The antibody Fv covered a patch of helices and adjoining loops on a BolA/IbaG family iron-sulfur metabolism protein from Betaproteobacteria. All the structures and binding outcomes below came from computation, and none was measured.

Target sequence: MTSNDIKQSIIEKLECEFVEILGEDGAHFEGTIVSSLFEGLNRVKQHQLVFNALGDKMKSDIHALSMKTYTPNEWDQLKT

Starting Fv: VH: EVKLHQSGAELVNPGASVKISCKAPGYDLTLYFIEWVKQRPGHGLEWIGEILLEGGKTNYNEKFKDKATFTADTSSNTAYMQLSSLTSDDSAVYYCAKFDRDYWGQGTTVTVSS VL: DIELTQSPSSMYASLGERVTITCKASQDIDNYLNWFQQKPGKSPKTLIYHADKLADGVPSRFSGSGSGQDYSLIISSLEFEDMGIYYCLQYYEYPYTFGGGTKLELK

This is the structural model for those sequences.
Amino acid sequence: MTSNDIKQSIIEKLECEFVEILGEDGAHFEGTIVSSLFEGLNRVKQHQLVFNALGDKMKSDIHALSMKTYTPNEWDQLKT
Amino acid sequence: EVKLHQSGAELVNPGASVKISCKAPGYDLTLYFIEWVKQRPGHGLEWIGEILLEGGKTNYNEKFKDKATFTADTSSNTAYMQLSSLTSDDSAVYYCAKFDRDYWGQGTTVTVSS
Amino acid sequence: DIELTQSPSSMYASLGERVTITCKASQDIDNYLNWFQQKPGKSPKTLIYHADKLADGVPSRFSGSGSGQDYSLIISSLEFEDMGIYYCLQYYEYPYTFGGGTKLELK
């Protein structure tokens, strides 16, 4: 399981403005996910939406995923 | 114009069950949490819980977990709430909603008779 | 459960007046707060989400502010159509809870 495999699994289910997945050991991953679908959701529900997109891959292939979720507006504010 | 549309008013006997539907014609609800809210006259608003239509993830207010059951049918783009073992305390208007938008259903009045 | 206390519970105001309604949370809710308006016989309508973001189609005379435990809904210049009951909601943690409401009537 690679970082790109995780990224593609997220993108297939969720419309995202930005996705970056890092994880060189193939088991522990760090993600940054930006999506307008996070509007009006708390952090717990934003993470649930990402986990729902990963589905069975969270159960079998991914040992740990630490994630940061942002709306596009939050993300734009951090970059400038 | 996109609105949530709920099933019609219910008049039922104590101990019965009702199932309320909620859908948005022409709007895909699949990746959204749909919230369910109870309103009794003069008592304000109570959050019952929510369901994510894709995958069926539910989060319930503990007060309602033995009263309400959420289901979803993604093929018909519809969320459901079933209320069971009805008593007079369950007489209320019930809404479905998406809180960050002007997407509230018109409300479904449930009246539990004698 | 997080308790939301709205103030005032009811009020009268004149056309053109600036109106402020407050919502105090029993703990820090990190701006996870929405404001709704409900007119008699109608469903609630979302005005403000995430403390200060104006929902689509809501007039710009409405605004939200606050942080931590203290939040406000502001109507900069009251119009006749603004009469109704206003509710806050926290969605910081389960169960989500509403404030008791503020009834706004024209003087």

Numbering runs sequentially along each chain, without an antibody scheme. Binder residues are labelled heavy-chain or light-chain, and all others belong to the target.

At the start, heavy-chain Glu35 and Glu50 formed salt bridges with the target's helical Lys45, while heavy-chain Phe33 lay against it. CDR-H2 reached Leu49, Asn52 and Lys13, and light-chain tyrosines met the loop at Glu39 and Asn42. Each variant was compared with the parent sequence, meaning the best design up to that point.

## Variant 1

Heavy-chain E54I and K57F, both in CDR-H2, brought a predicted gain in binding. Heavy-chain Ile54 gave up the salt bridge to Lys13 but kept the backbone hydrogen bond to Asn52. Heavy-chain Phe57 packed against Gln48, which the lysine had only grazed, and heavy-chain Leu52 joined it. Better packing may have outweighed an exposed charge pair. Both mutations were kept.

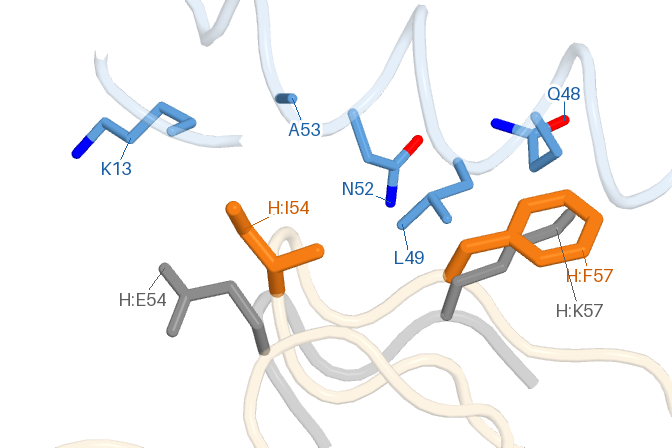
Heavy-chain E54I and K57F, with old side chains gray, new ones orange, and target residues including Lys13, Gln48 and Asn52 blue. Only one of the repeated predictions is pictured each time, with dashes for its possible hydrogen bonds; the discussion ignores those that don't recur across predictions.

## Variant 2

Following heavy-chain F57H and light-chain Y49K, modelled binding was severely impaired. Heavy-chain Phe57 had covered Gln48, and light-chain Tyr49, in the framework, had hydrogen-bonded to Glu39. No reliable complex emerged, so neither mutation could be singled out.

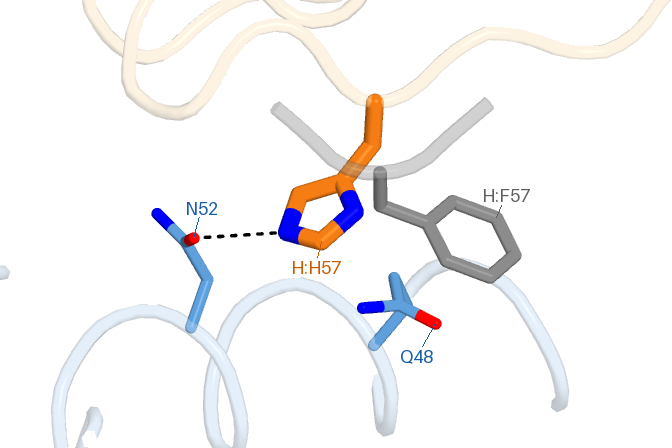
Heavy-chain F57H with target Gln48 and Asn52.

## Variant 3

With heavy-chain L31W and D100Q, the Fv was expected to bind about as tightly. In CDR-H1, the tryptophan kept Leu14 and Leu49, lost Leu37, and added Lys13, Asn52 and Ala53. In CDR-H3, the glutamine exchanged Gly40 for Leu41 and a hydrogen bond to the Leu37 backbone. Heavy-chain Leu52 lost Gln48 and Asn52, so gains and losses may have cancelled. The parent sequence stayed.

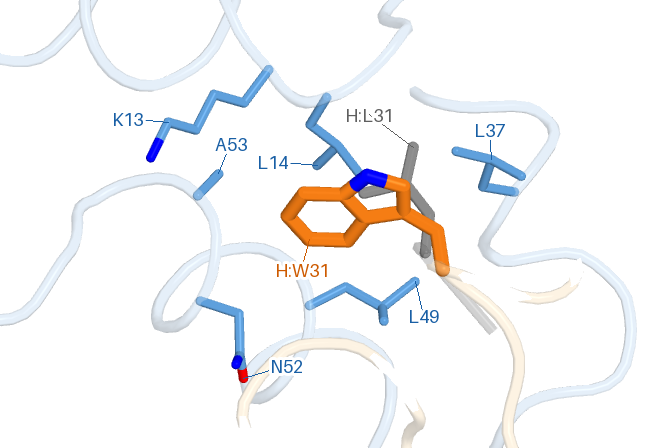
Heavy-chain L31W with target Lys13, Leu14, Leu37, Leu49, Asn52 and Ala53.

## Variant 4

Heavy-chain G55H with light-chain Y94E was predicted to reduce affinity sharply. The original residues had only brushed Asn52 and Lys45, respectively, and the variant had no dependable pose. Such faint contacts did not explain the loss, although replacing glycine can strain a loop turn.

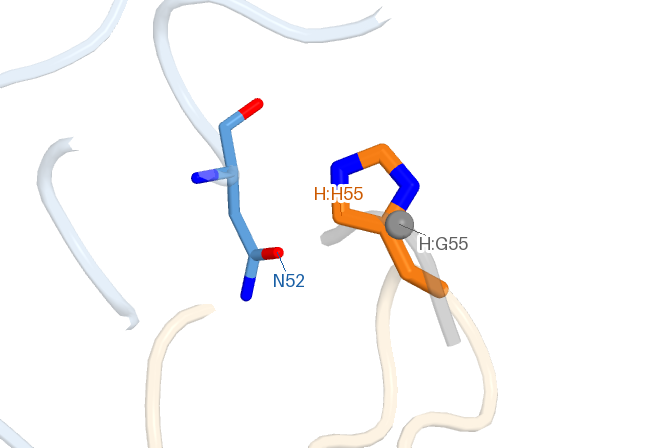
Heavy-chain G55H with target Asn52.

## Variant 5

Per the model, heavy-chain G56D probably impaired recognition. The glycine had sat just within reach of Asn52, while the aspartate found no lasting partner. Heavy-chain Leu52 lost Gln48, and heavy-chain Ile54 lost its backbone bond to Asn52. I would infer that CDR-H2 relied on glycine's flexibility here.

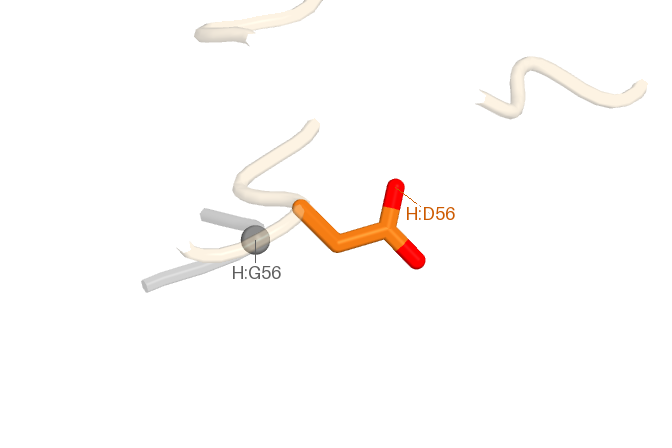
Heavy-chain G56D, with no target residue near enough to draw.

## Variant 6

Heavy-chain E35L and light-chain Y32R caused a large predicted loss in complex formation. The first removed a salt bridge to Lys45, and the second replaced a CDR-L1 ring resting on Asn42. Both made the binder more positive near a target lysine, a plausible cost, but there was no trustworthy pose to inspect.

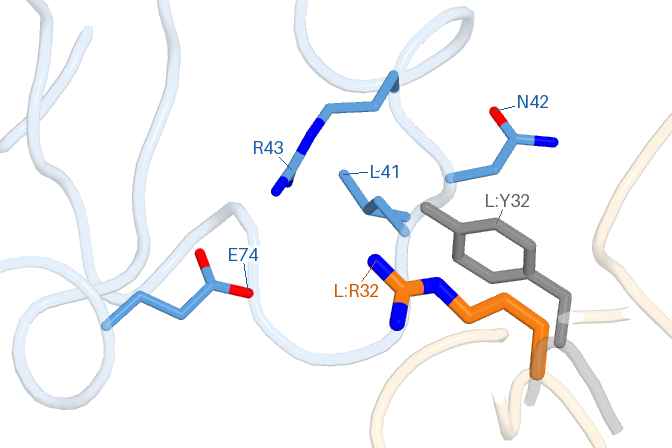
Light-chain Y32R with target Leu41, Asn42, Arg43 and Glu74.

## Variant 7

After heavy-chain I54L and light-chain Y96H, the modelled complex showed improved binding. The leucine kept the backbone bond and added packing on Asn52 and Ala53, perhaps because its later branch point suited the helix surface. In CDR-L3, the histidine hydrogen-bonded to and packed on Lys45, where tyrosine had bonded to Asn42. Light-chain Tyr91 also gained Gly40 and Leu41. Both mutations entered the parent sequence.

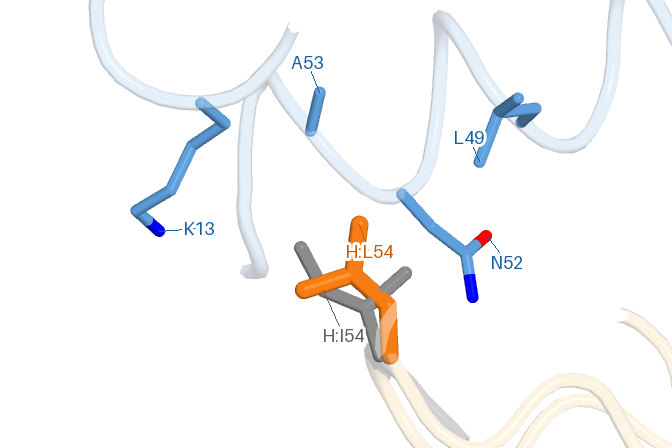
Heavy-chain I54L with target Lys13, Leu49, Asn52 and Ala53.

## Variant 8

With heavy-chain F33A and F57L, binding was expected to be much weaker. Heavy-chain Phe33 had spanned Leu41, Lys45 and Gln48, and heavy-chain Phe57 had also touched Gln48. The variant could not be placed with confidence. Alanine may have left a central cavity, though the pairing prevented firm blame.

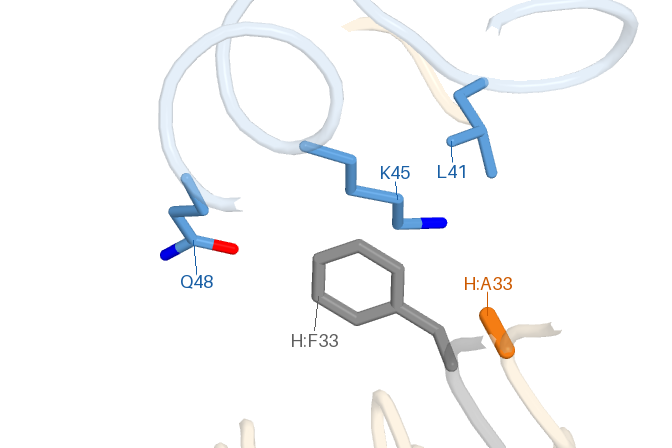
Heavy-chain F33A with target Leu41, Lys45 and Gln48.

## Variant 9

Light-chain Y94S and H96Y came out as affinity-enhancing in the prediction. Light-chain Tyr94 had merely skimmed Val44 and Lys45, and serine made no steady contact. Restoring light-chain Tyr96 traded the histidine's Lys45 contacts for the Asn42 hydrogen bond. That bond or the removal of a poorly used ring could have helped, and both mutations were carried forward.

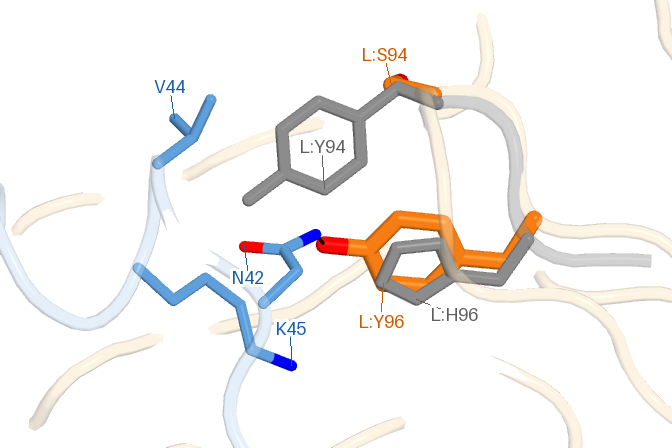
Light-chain H96Y and Y94S with target Asn42, Val44 and Lys45.

## Variant 10

According to the model, heavy-chain F33V and E35Y probably damaged recognition badly. No credible pose was found. These CDR-H1 mutations removed both the ring over Leu41, Lys45 and Gln48 and a salt bridge to Lys45, so the lysine presumably lost shelter and charge compensation together.

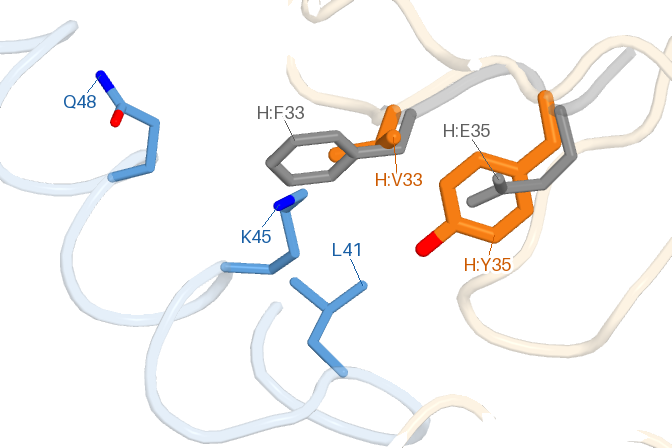
Heavy-chain F33V and E35Y with target Leu41, Lys45 and Gln48.

## Variant 11

Heavy-chain F57R and light-chain K53I led to a large computed loss of binding. The arginine kept the Gln48 packing and bonded to Asn52, while heavy-chain Asn59 gained a bond to Gln48. However, heavy-chain Leu54 lost its packing on Asn52 and Ala53. In CDR-L2, isoleucine dropped the lysine's slight contacts with Glu39 and Asn73, and light-chain Tyr49 lost its Glu39 bond. The new hydrogen bonds apparently could not compensate.

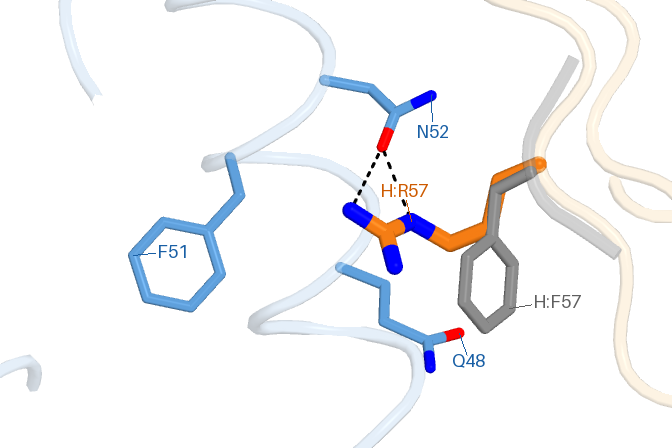
Heavy-chain F57R with target Gln48, Phe51 and Asn52.

## Variant 12

Following heavy-chain F33S and L54P, predicted binding fell steeply. Serine offered a hydrogen bond to Lys45 in place of the ring's broad packing. Proline kept the backbone bond to Asn52 but lost the packing there and on Ala53, and heavy-chain Leu31 lost Leu14. Polar contacts seemed a poor substitute for nonpolar coverage at these sites.

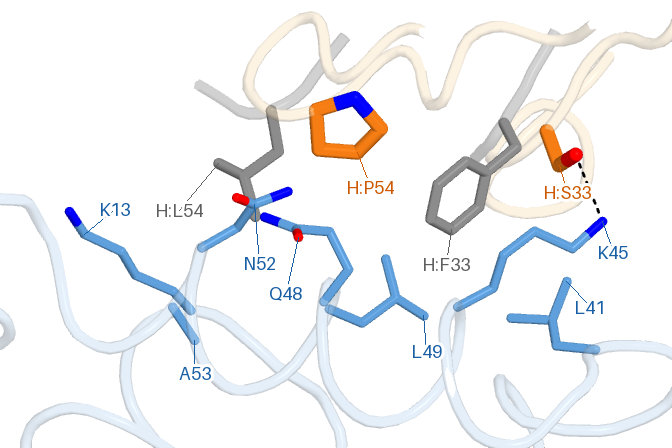
Heavy-chain F33S and L54P with target residues including Leu41, Lys45, Gln48, Asn52 and Ala53.

## Variant 13

With heavy-chain E50Q and G55D, the Fv was expected to bind far less tightly. Glutamine still packed on Lys45, but a neutral hydrogen bond replaced the salt bridge. Aspartate engaged Asn52 more than glycine had, yet heavy-chain Leu54 lost its backbone bond there, and contacts with Leu14 and Glu39 also went. Lost charge pairing, a distorted CDR-H2, or both could have been responsible.

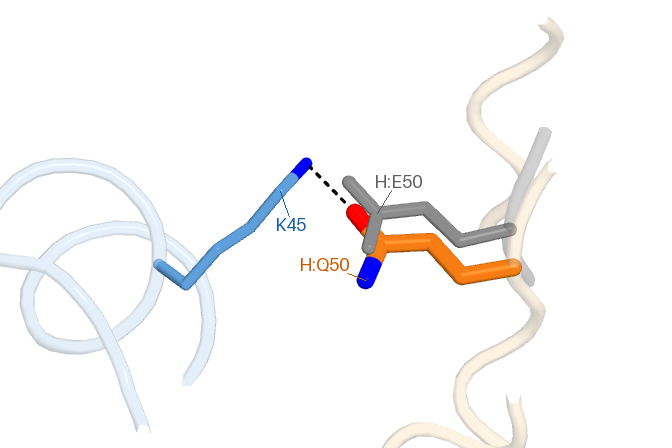
Heavy-chain E50Q with target Lys45.

## Variant 14

Light-chain Y49R was affinity-reducing in the model. Tyrosine had packed on and hydrogen-bonded to Glu39, whereas arginine made no stable contact despite its complementary charge. Light-chain Tyr91 also lost its packing on Asn42. The rigid ring probably fitted this loop better than a long, flexible cation.

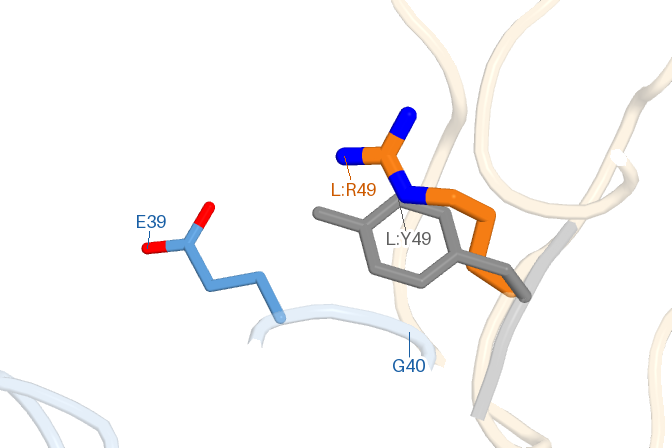
Light-chain Y49R with target Glu39 and Gly40.

## Variant 15

The model suggested that heavy-chain R101N probably left recognition intact. This CDR-H3 arginine had been only marginally in touch with Glu39, and asparagine had no consistent partner. The position seemed to contribute little, and the parent sequence was retained.

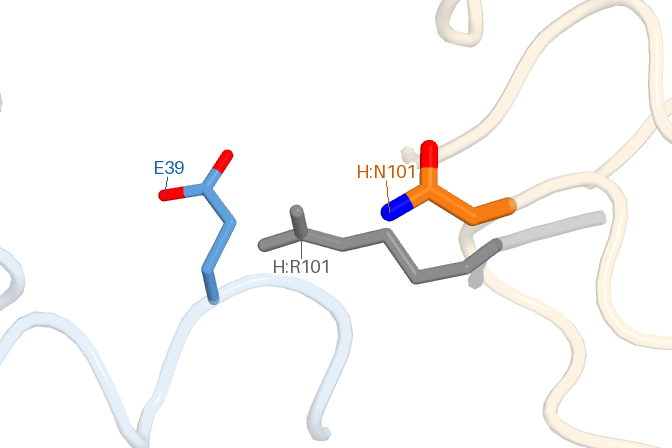
Heavy-chain R101N with target Glu39.

## Variant 16

Heavy-chain F57S produced a predicted gain in complex formation. Serine still packed on Gln48 and added hydrogen bonds to both Gln48 and Asn52, while heavy-chain Leu52 regained Gln48. A small hydroxyl apparently suited these two amides better than a ring did, even though light-chain Tyr49 lost its Glu39 bond and light-chain Tyr91 its Asn42 packing. The mutation was kept.

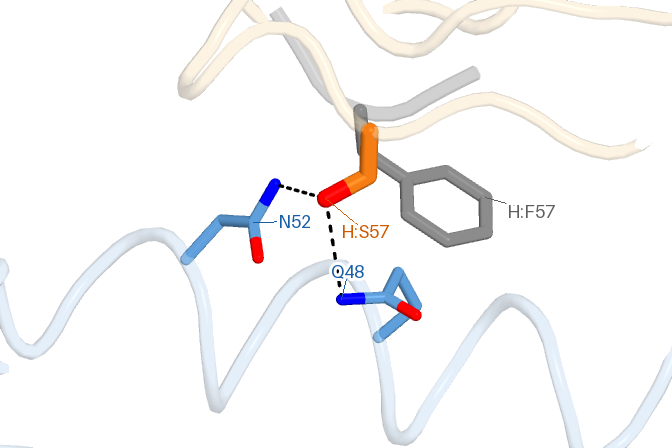
Heavy-chain F57S with target Gln48 and Asn52.

## Variant 17

After heavy-chain L54E and G56D, the complex showed greatly impaired binding in the model. Glutamate restored the Lys13 salt bridge but gave up packing on Asn52 and Ala53. Aspartate again found no partner, and packing on Leu37 and Gln48 slipped elsewhere. G56D had already hurt alone, so the glutamate's share was uncertain.

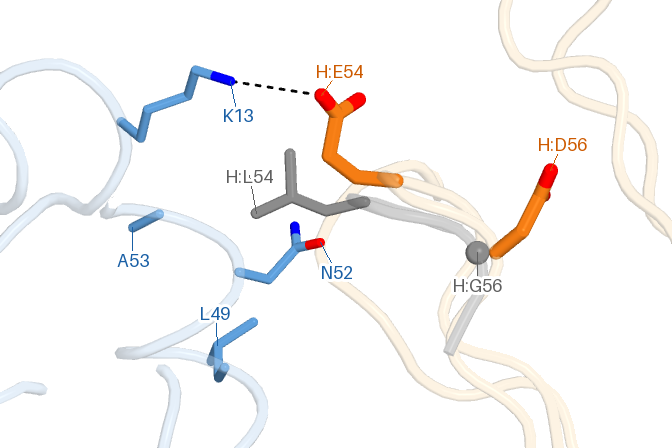
Heavy-chain L54E and G56D with target Lys13, Leu49, Asn52 and Ala53.

## Variant 18

With heavy-chain L54M and light-chain Y32L, weaker binding was expected. Both kept their predecessors' contacts, methionine with Asn52 and Ala53 and leucine with Asn42. However, heavy-chain Leu52 and Ser57 both lost Gln48, which bonded to heavy-chain Asn59 instead. That rearrangement may explain the decline, though either mutation could have caused it.

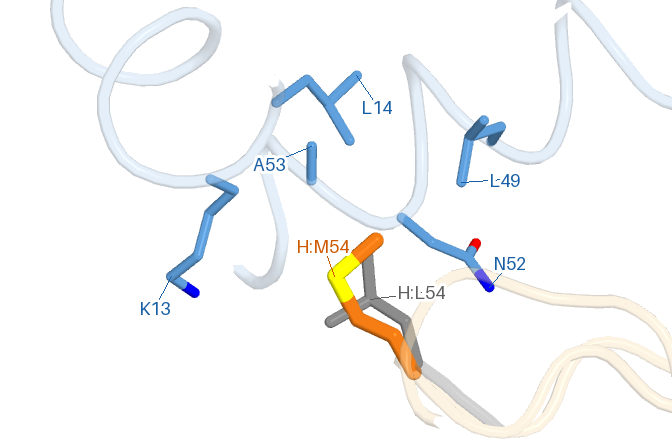
Heavy-chain L54M with target Lys13, Leu14, Leu49, Asn52 and Ala53.

## The resulting design

Variant 16 was the best overall, carrying heavy-chain E54L and K57S and light-chain Y94S. Its predicted binding was far better than the starting design's, and its interface was modelled with confidence.

Final Fv: VH: EVKLHQSGAELVNPGASVKISCKAPGYDLTLYFIEWVKQRPGHGLEWIGEILLLGGSTNYNEKFKDKATFTADTSSNTAYMQLSSLTSDDSAVYYCAKFDRDYWGQGTTVTVSS VL: DIELTQSPSSMYASLGERVTITCKASQDIDNYLNWFQQKPGKSPKTLIYHADKLADGVPSRFSGSGSGQDYSLIISSLEFEDMGIYYCLQYYESPYTFGGGTKLELK

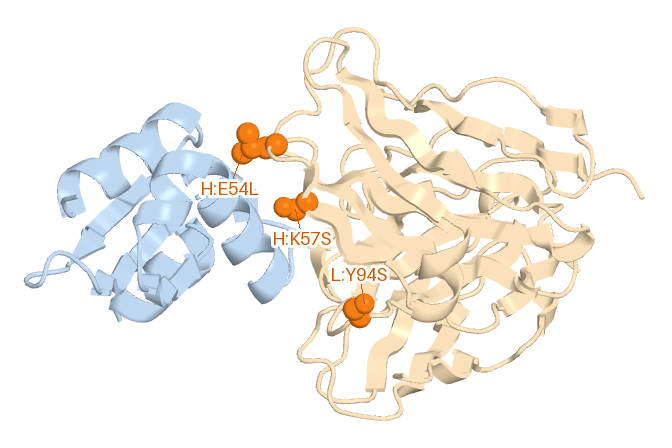
The whole complex, with the target pale blue, the binder pale orange, and side chains that differ from the start as orange spheres.

The predictions favored surrounding the target's Lys45 with two carboxylates, heavy-chain Glu35 and Glu50, and the ring of heavy-chain Phe33. Every variant altering these did far worse, although each carried a second mutation.

Along the helix from Gln48 to Ala53, they favored leucines at heavy-chain 52 and 54 for packing and a small hydrogen-bonding serine at heavy-chain 57. Heavy-chain Leu31 covered Leu14 and Leu37. The target loop was served by light-chain tyrosines, with 49 against Gly40 and 32, 91 and 96 around Asn42, while light-chain 94 could be small.

On these predictions, avoid shrinking heavy-chain Phe33, neutralizing the acids around Lys45, or replacing heavy-chain Gly55 and Gly56, with the clearest evidence for Gly56. Also avoid giving up close packing for a possible charge pair with Lys13 or Glu39.